The target is aminoglycoside N(6')-acetyltransferase type 1.

Target sequence: MAAPYHFRPMTTADLPQIRRWLALPHVREWWGDPDEQYTLVSGDLDEPAMDQFIVGFAGKDVGYIQCYSLTAWNSGFGEHPEGTRGIDLFIGEPDMIAGGHGSALIRAFVDARLADGAPRVVTDPDPANPRAIRAYEKAGFARVRLVDTPDGTALLMVRDA

Starting minibinder sequence: MSELLKQIIAEMKETISQIRELEEWLEEYGADPNDPDVIAAKAEIKILHAELRQLKALRFEVKAAQ

Folding the sequences together gives this model.
């Protein structure tokens, strides 16, 4: 039986849903200004170093994951093996926040990236966001250090192959 | 808030507004991908998107210096 999560490439048809999700309080709390974030997400559809996915669960769209080339984007994360991928994500549907969905979808997505050859996956949640940090730890990420990013101070976390 | 930081934020808002105007124009008039005006609008969005990312990074640097 296949895993219950599906990750499909995002297209322009998904942008109204992205806009709706980014405006929701639980997404806005950690992602920030909805207009700024929508503009960055929509513009990244044309970015070769960024892969963007809609997360599906039980036939329903529930969230968003972006997966990027680390060497193209977040140079402030220090040295990492070539081919390292970075991720950032949110659960869009409020009823999906609890129940272990966060860690389960992260693990499913990252397992596939590592199986496809990435030597490491990294993420940079807000250090004040214990729910996200715990979800990444349950998905096998380890905390590394605080880093400065264009979005502010973040906690660098890594998972090796 | 410093005057430099206020300037950066205002430029980011203007850049976002410009991207939105081009996106709205493309939604209404952008059916022909070979139309030179459509090609130019898409190219301008790419330039503005890159500018927005540069402004975001500058905003962080200026905030960190304060």
């Amino acid at each position: 039986m296949a895993a219950p999560y599906h990750f499909r490439p995002m297209t322009t048809a998904d942008l109204p849903q992205i806009r709706r999700w980014l405006a929701l309080p639980h997404v806005r709390e950690w992602w920030g200004d909805p207009d700024e974030q929508y503009t960055l997400v929509s513009g990244d559809l044309d970015e070769p170093a960024m892969d963007q996915f809609i997360v599906g669960f039980a036939g329903k769209d529930v969230g968003y994951i972006q997966c990027y080339s680390l060497t193209a984007w977040n140079s402030g994360f220090g040295e990492h093996p070539e081919g390292t991928r970075g991720i950032d994500l949110f659960i869009g549907e409020p009823d999906m926040i609890a129940g272990g969905h966060g860690s389960a979808l992260i693990r499913a997505f990252v397992d596939a990236r590592l199986a496809d050859g990435a030597p490491r996956v990294v993420t940079d949640p807000d250090p004040a966001n214990p729910r996200a940090i715990r979800a990444y730890e349950k998905a096998g990420f380890a905390r590394v250090r605080l880093v400065d990013t264009p979005d502010g101070t973040a906690l660098l976390m890594v998972r090796d192959a | 808030m410093s005057e430099l930081l206020k300037q950066i934020i205002a430029e980011m808002k203007e850049t976002i507004s410009q991207i939105r105007e081009l996106e709205e124009w493309l939604e209404e008039y952008g059916a022909d991908p070979n139309d030179p005006d459509v090609i130019a609008a898409k190219a301008e969005i790419k330039i503005l998107h890159a500018e927005l990312r540069q402004l975001k990074a500058l905003r962080f640097e200026v905030k960190a210096a304060q």

All structures and effects described here come from computing and comparing complexes, not from measurement.

## Variant 1: positions 16 and 53

The binder receives arginine in place of Ile16, which rests against target Glu36 and Thr39, and tyrosine in place of Arg53, which touches target Leu40 and Trp73 and forms a salt bridge with Asp44. What the pair produces is weaker predicted binding. The variant cannot be placed reliably on the target, and neither mutation can be blamed alone. The starting sequence remains the working design.

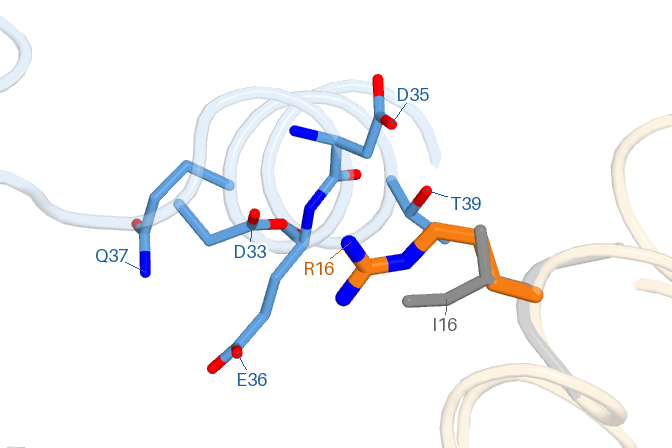
Arginine (orange) in place of Ile16 (gray), overlaid on the earlier pose, with target Glu36 and Thr39 (blue). In every panel, a dashed line is a polar contact in that particular model; the text counts only contacts that most of the models share.

## Variant 2: position 56

Arginine in place of Lys56 changes a residue that touches target Leu40 and Pro150 and pairs with Asp151. In predicted binding, the advantage goes to the working design. The charge is conserved, but the variant's placement is too uncertain for contacts to explain the loss.

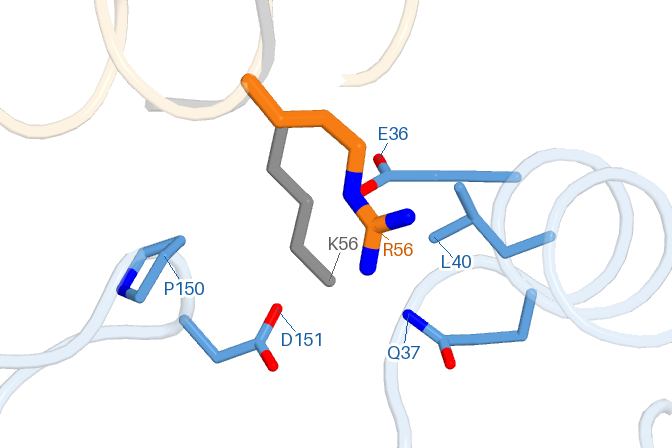
Arginine in place of Lys56, overlaid on the earlier pose, with target Leu40, Pro150 and Asp151.

## Variant 3: position 20

Lysine stands in place of Arg20, which hydrogen-bonds to target Thr39 and the Asp35 backbone, touches Tyr38 and lies near the like-charged Arg19. The mutation seems inconsequential for predicted binding and is not kept. Lysine makes no stable contact, suggesting that the arginine contributes little on balance.

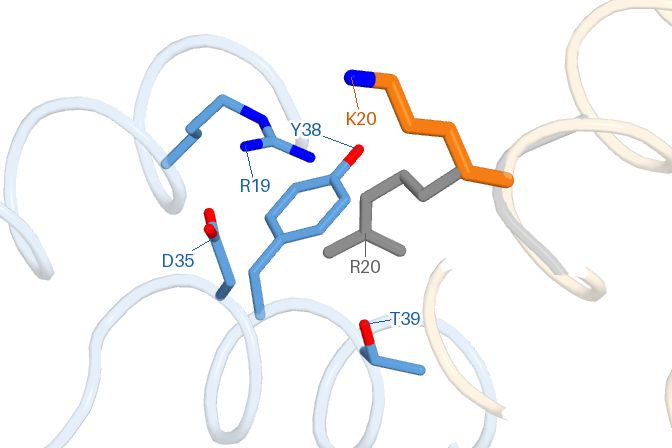
Lysine in place of Arg20, with target Arg19, Asp35, Tyr38 and Thr39.

## Variant 4: position 23

Glutamine in place of Glu23 alters a first-helix residue that only grazes target Tyr38 and Ser42. It appears highly beneficial to predicted binding and enters the working design. Glutamine hydrogen-bonds to target Ser42. Its neutral amide can both donate and accept hydrogen bonds, and probably costs less than a carboxylate to withdraw from water.

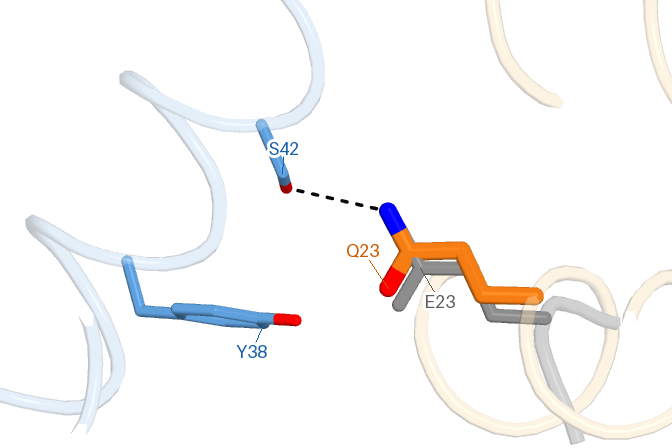
Glutamine in place of Glu23, with target Tyr38 and Ser42.

## Variant 5: position 56

The updated design receives arginine in place of Lys56, which here touches target Leu40 and pairs with Asp151. By prediction, this variant may well bind less tightly than the working design, which stands. Arginine adds a salt bridge to target Glu36, but binder Ala57 and Phe60 lose target Pro150 and Thr149, respectively. The bulkier group may disturb neighboring packing in this pose.

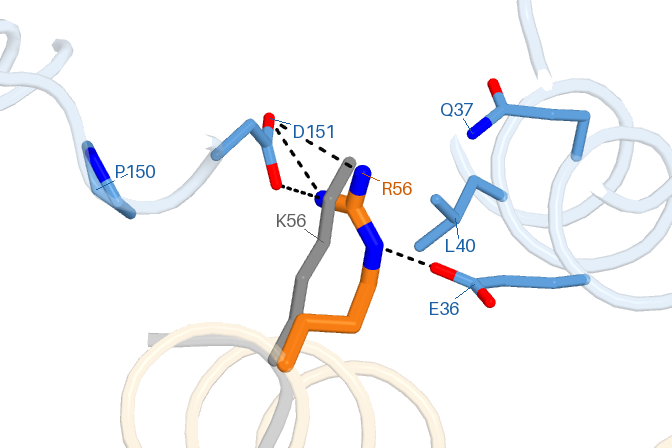
Arginine in place of Lys56, with target Glu36, Leu40 and Asp151.

## Variant 6: position 60

Leucine in place of Phe60 replaces a second-helix ring lying against target Asp148, Thr149, Pro150 and Gly152. The resulting sequence is predicted to bind far more loosely and is set aside. No reliable arrangement emerges, although the loss suggests that this surface needs a broad aromatic face.

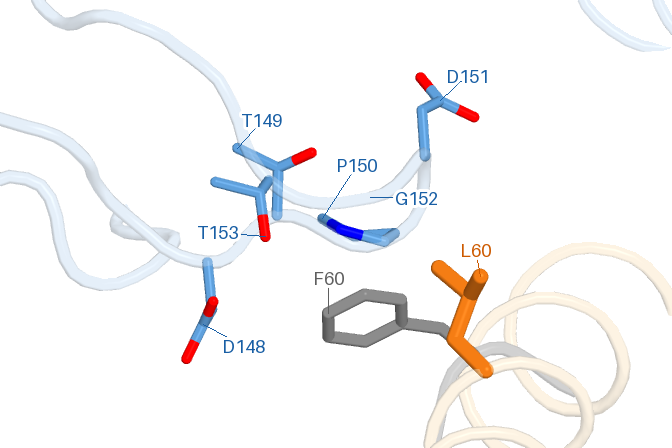
Leucine in place of Phe60, with target Asp148 through Thr153.

## Variant 7: positions 19 and 59

This variant combines valine in place of Ile19, which touches target Thr39, with tryptophan in place of Arg59, which pairs with target Glu36. What they produce is tighter predicted binding, and both are carried forward.

Valine still touches target Thr39, while tryptophan covers target Asp148, Thr149 and Pro150. The binder shifts: its Ile9 and Met12 reach target Pro150, and its Lys13 pairs with target Glu36. Binder Met12 leaves target Glu36, binder Arg20 moves away from target Arg19, and binder His49 loses its bond to the target Leu40 backbone. Enclosure of the proline plausibly drives the gain, but neither mutation is tested alone.

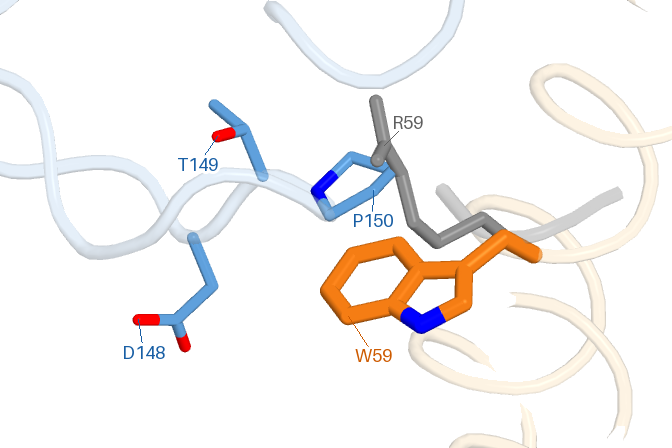
Tryptophan in place of Arg59, with the old binder overlaid on the new pose beside target Asp148, Thr149 and Pro150.

## Variant 8: positions 13 and 60

Histidine stands in place of Lys13, the partner of target Glu36, and glycine in place of Phe60, now against target Asn74, Gly76, Thr149 and Pro150. The predicted advantage lies with the working design, by a wide margin. Histidine hydrogen-bonds to target Glu36, glycine merely brushes Asn74, and binder Arg53 loses target Trp73. Loss of the ring, loss of the salt bridge and glycine's poor helix propensity could all contribute.

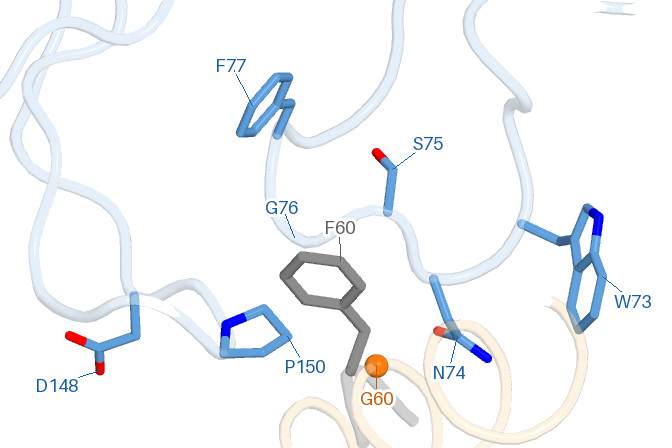
Glycine in place of Phe60, with target Asn74, Gly76 and Pro150.

## Variant 9: position 49

Methionine in place of His49 changes a second-helix residue that touches target Gly43 and hydrogen-bonds to Asp44. It seems strongly favorable to predicted binding and joins the working design. Methionine lies across target Leu40, Gly43 and Asp44. A flexible nonpolar chain probably fits the space over this helical glycine well enough to outweigh the lost hydrogen bond.

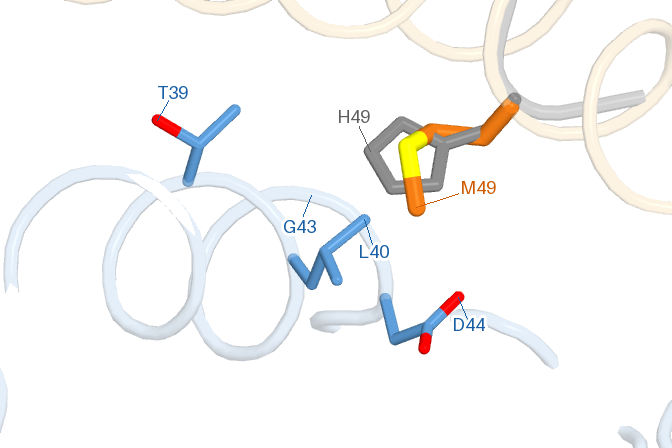
Methionine in place of His49, with target Leu40, Gly43 and Asp44.

## Variant 10: position 20

Lysine again stands in place of Arg20, which now rests on target Asp35 and Thr39. It appears inconsequential for predicted binding and is not retained. Lysine only skims both residues, and binder Met49 loses target Asp44, so these contacts probably matter little.

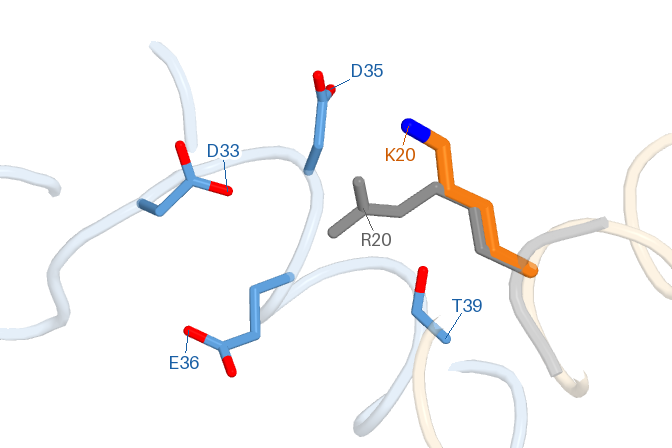
Lysine in place of Arg20, with target Asp35 and Thr39.

## Variant 11: positions 53 and 59

Lysine in place of Arg53 accompanies leucine in place of Trp59. The arginine pairs with target Glu47 and touches Ala72 and Trp73; the tryptophan covers target Asp148 through Pro150. As modelled, the variant may well bind far less tightly than the working design, which is retained.

Lysine keeps the same partners, but leucine reaches only target Pro150, which binder Ile9 and Met12 no longer touch. Binder Lys56 loses its bond to the target Trp73 backbone, while binder Lys63 gains one to that of Thr149. Reduced packing around the proline is a plausible cause, though the mutations are not separated.

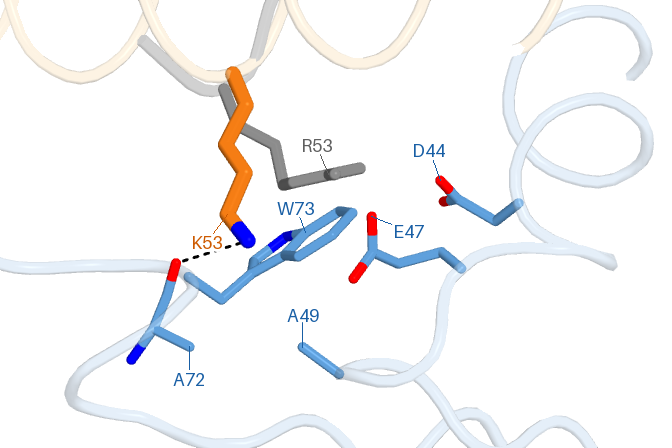
Lysine in place of Arg53, with target Glu47, Ala72 and Trp73.

## Variant 12: position 12

Tyrosine in place of Met12 changes a first-helix contact with target Pro150. The sequence containing it is predicted to bind about as tightly and is not adopted. Tyrosine only grazes target Leu40, suggesting that the methionine's contact is dispensable.

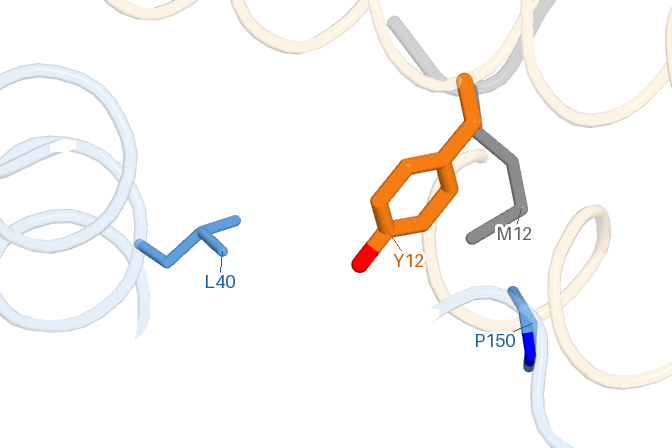
Tyrosine in place of Met12, with target Leu40 and Pro150.

## Variant 13: positions 20 and 56

Lysine stands in place of Arg20, beside target Asp35 and Thr39, and arginine in place of Lys56, which now touches target Trp73 and Pro150 and hydrogen-bonds to Asn74 and the Trp73 backbone. What results is essentially unaltered predicted binding, and neither is kept. Those contacts persist, Arg56 pairs with target Asp151, and binder Phe60 reaches target Phe77. The shifted pose may accommodate arginine better than the earlier one.

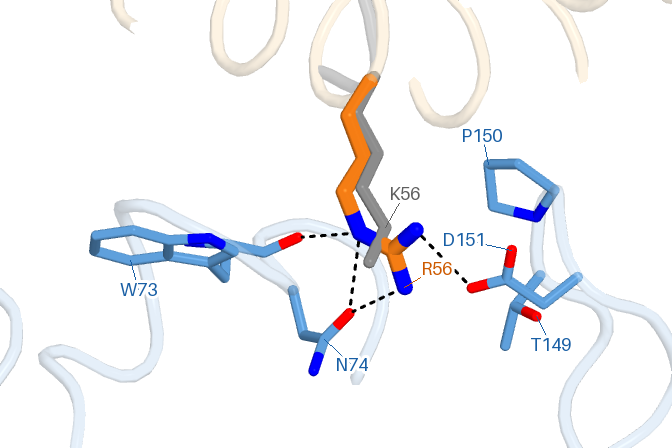
Arginine in place of Lys56, with target Trp73, Asn74 and Asp151.

## Variant 14: position 60

Tyrosine in place of Phe60 adds a hydroxyl to the ring against target Asn74, Gly76, Thr149 and Pro150. The predicted comparison is a tie, so phenylalanine stays. Tyrosine also touches target Ser75 and hydrogen-bonds to Asn74, but the shared ring probably supplies most of the benefit.

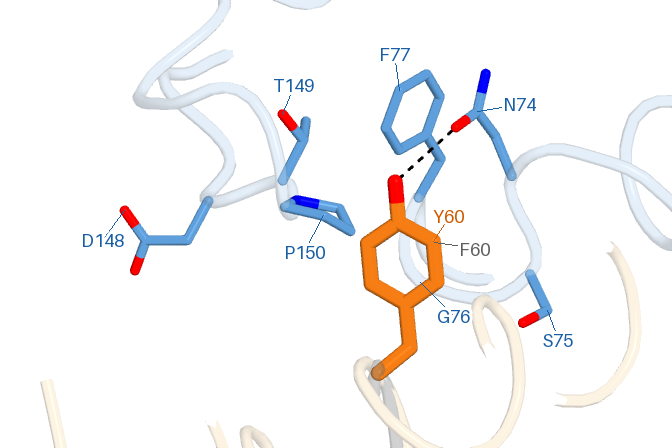
Tyrosine in place of Phe60, with target Asn74, Ser75 and Pro150.

## Variant 9: position 9

Tyrosine in place of Ile9 enlarges another neighbor of target Pro150. It seems to make no real difference to predicted binding and is not kept. Tyrosine touches the same proline while binder Met49 loses target Asp44; the extra bulk apparently finds nothing further to engage.

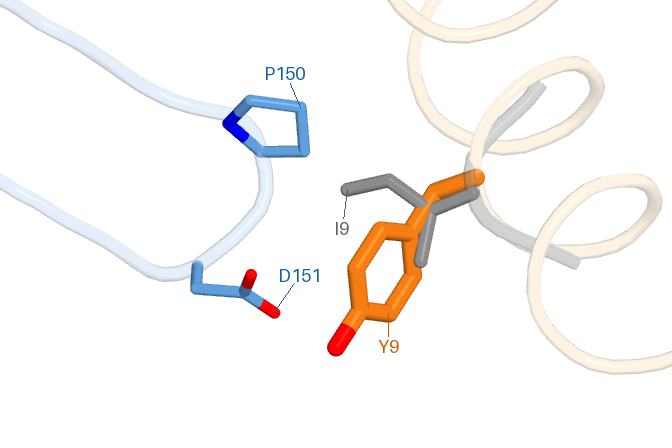
Tyrosine in place of Ile9, with target Pro150 and Asp151.

## Variant 16: position 59

Phenylalanine in place of Trp59 shrinks the ring system over target Asp148, Thr149 and Pro150. It appears neutral for predicted binding, and tryptophan stays. Phenylalanine misses target Asp148, while binder Met49 and Phe60 lose target Asp44 and Pro150, respectively. A single ring over the threonine and proline seems sufficient.

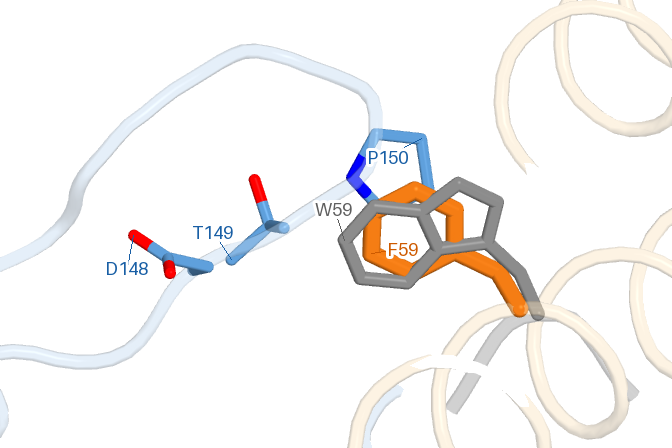
Phenylalanine in place of Trp59, with target Asp148, Thr149 and Pro150.

## Variant 17: position 56

Arginine stands in place of Lys56, which engages target Trp73, Asn74 and Pro150. Taken alone, the mutation may well leave predicted binding as tight as before, and it is not adopted. Arginine preserves these contacts and adds a salt bridge to target Asp151, whose benefit is perhaps offset by the cost of shedding water.

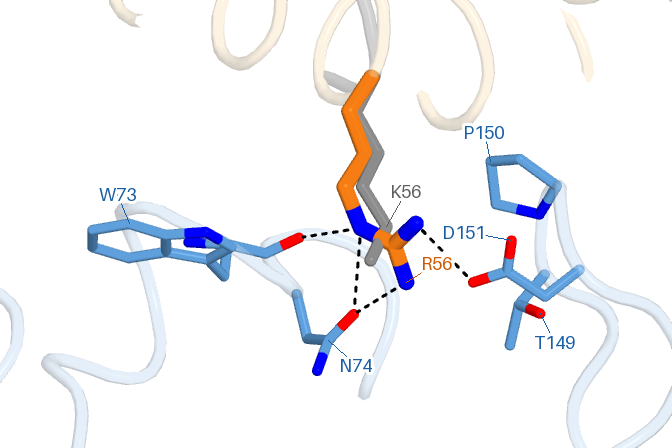
Arginine in place of Lys56, with target Trp73, Asn74, Pro150 and Asp151.

## Variant 18: positions 12 and 60

Arginine in place of Met12, beside target Pro150, accompanies tryptophan in place of Phe60, against target Asn74, Gly76, Thr149 and Pro150. This sequence is predicted to bind with about unchanged tightness and is not kept. Tryptophan adds target Ser75, Phe77 and a bond to the Asp148 backbone, but arginine finds no lasting partner and binder Lys56 loses target Trp73. Gains and losses may cancel.

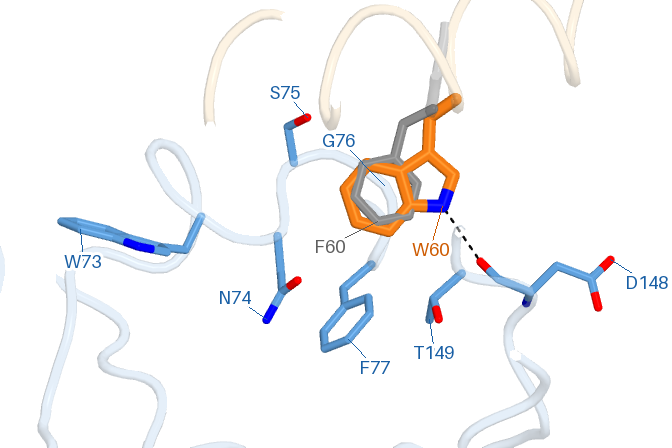
Tryptophan in place of Phe60, with target Trp73 through Phe77, Asp148 and Thr149.

## Preferences of the target

The best design is variant 9, which carries Val19, Gln23, Met49 and Trp59 and is predicted to bind far more tightly than the start, with a confidently modelled interface.

Final sequence: MSELLKQIIAEMKETISQVRELQEWLEEYGADPNDPDVIAAKAEIKILMAELRQLKALWFEVKAAQ

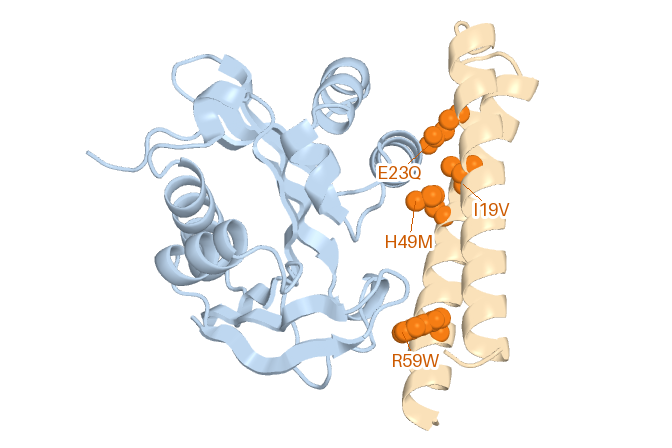
The final complex, with the target pale blue, the binder pale orange and side chains differing from the start as orange spheres.

Along the target helix bearing Leu40, Ser42 and Gly43, the predictions favor a neutral amide at binder position 23 and a flexible nonpolar chain at 49, with aliphatic residues at 16 and 19 accompanying them. At the target loops around Asn74 and Pro150, they favor aromatic rings: tryptophan or phenylalanine at binder position 59, and either of these or tyrosine at 60. Binder Arg53 and Lys56 supply polar contacts nearby, with arginine at 56 tolerated only in the later designs. Binder positions 9, 12 and 20 accept the substitutions tried.

The predictions argue against leucine at 60 and, less directly because other mutations accompany them, against glycine at 60, leucine at 59, and arginine at 16 together with tyrosine at 53. They also give no reason to pursue extra salt bridges or hydrogen bonds at the expense of close packing.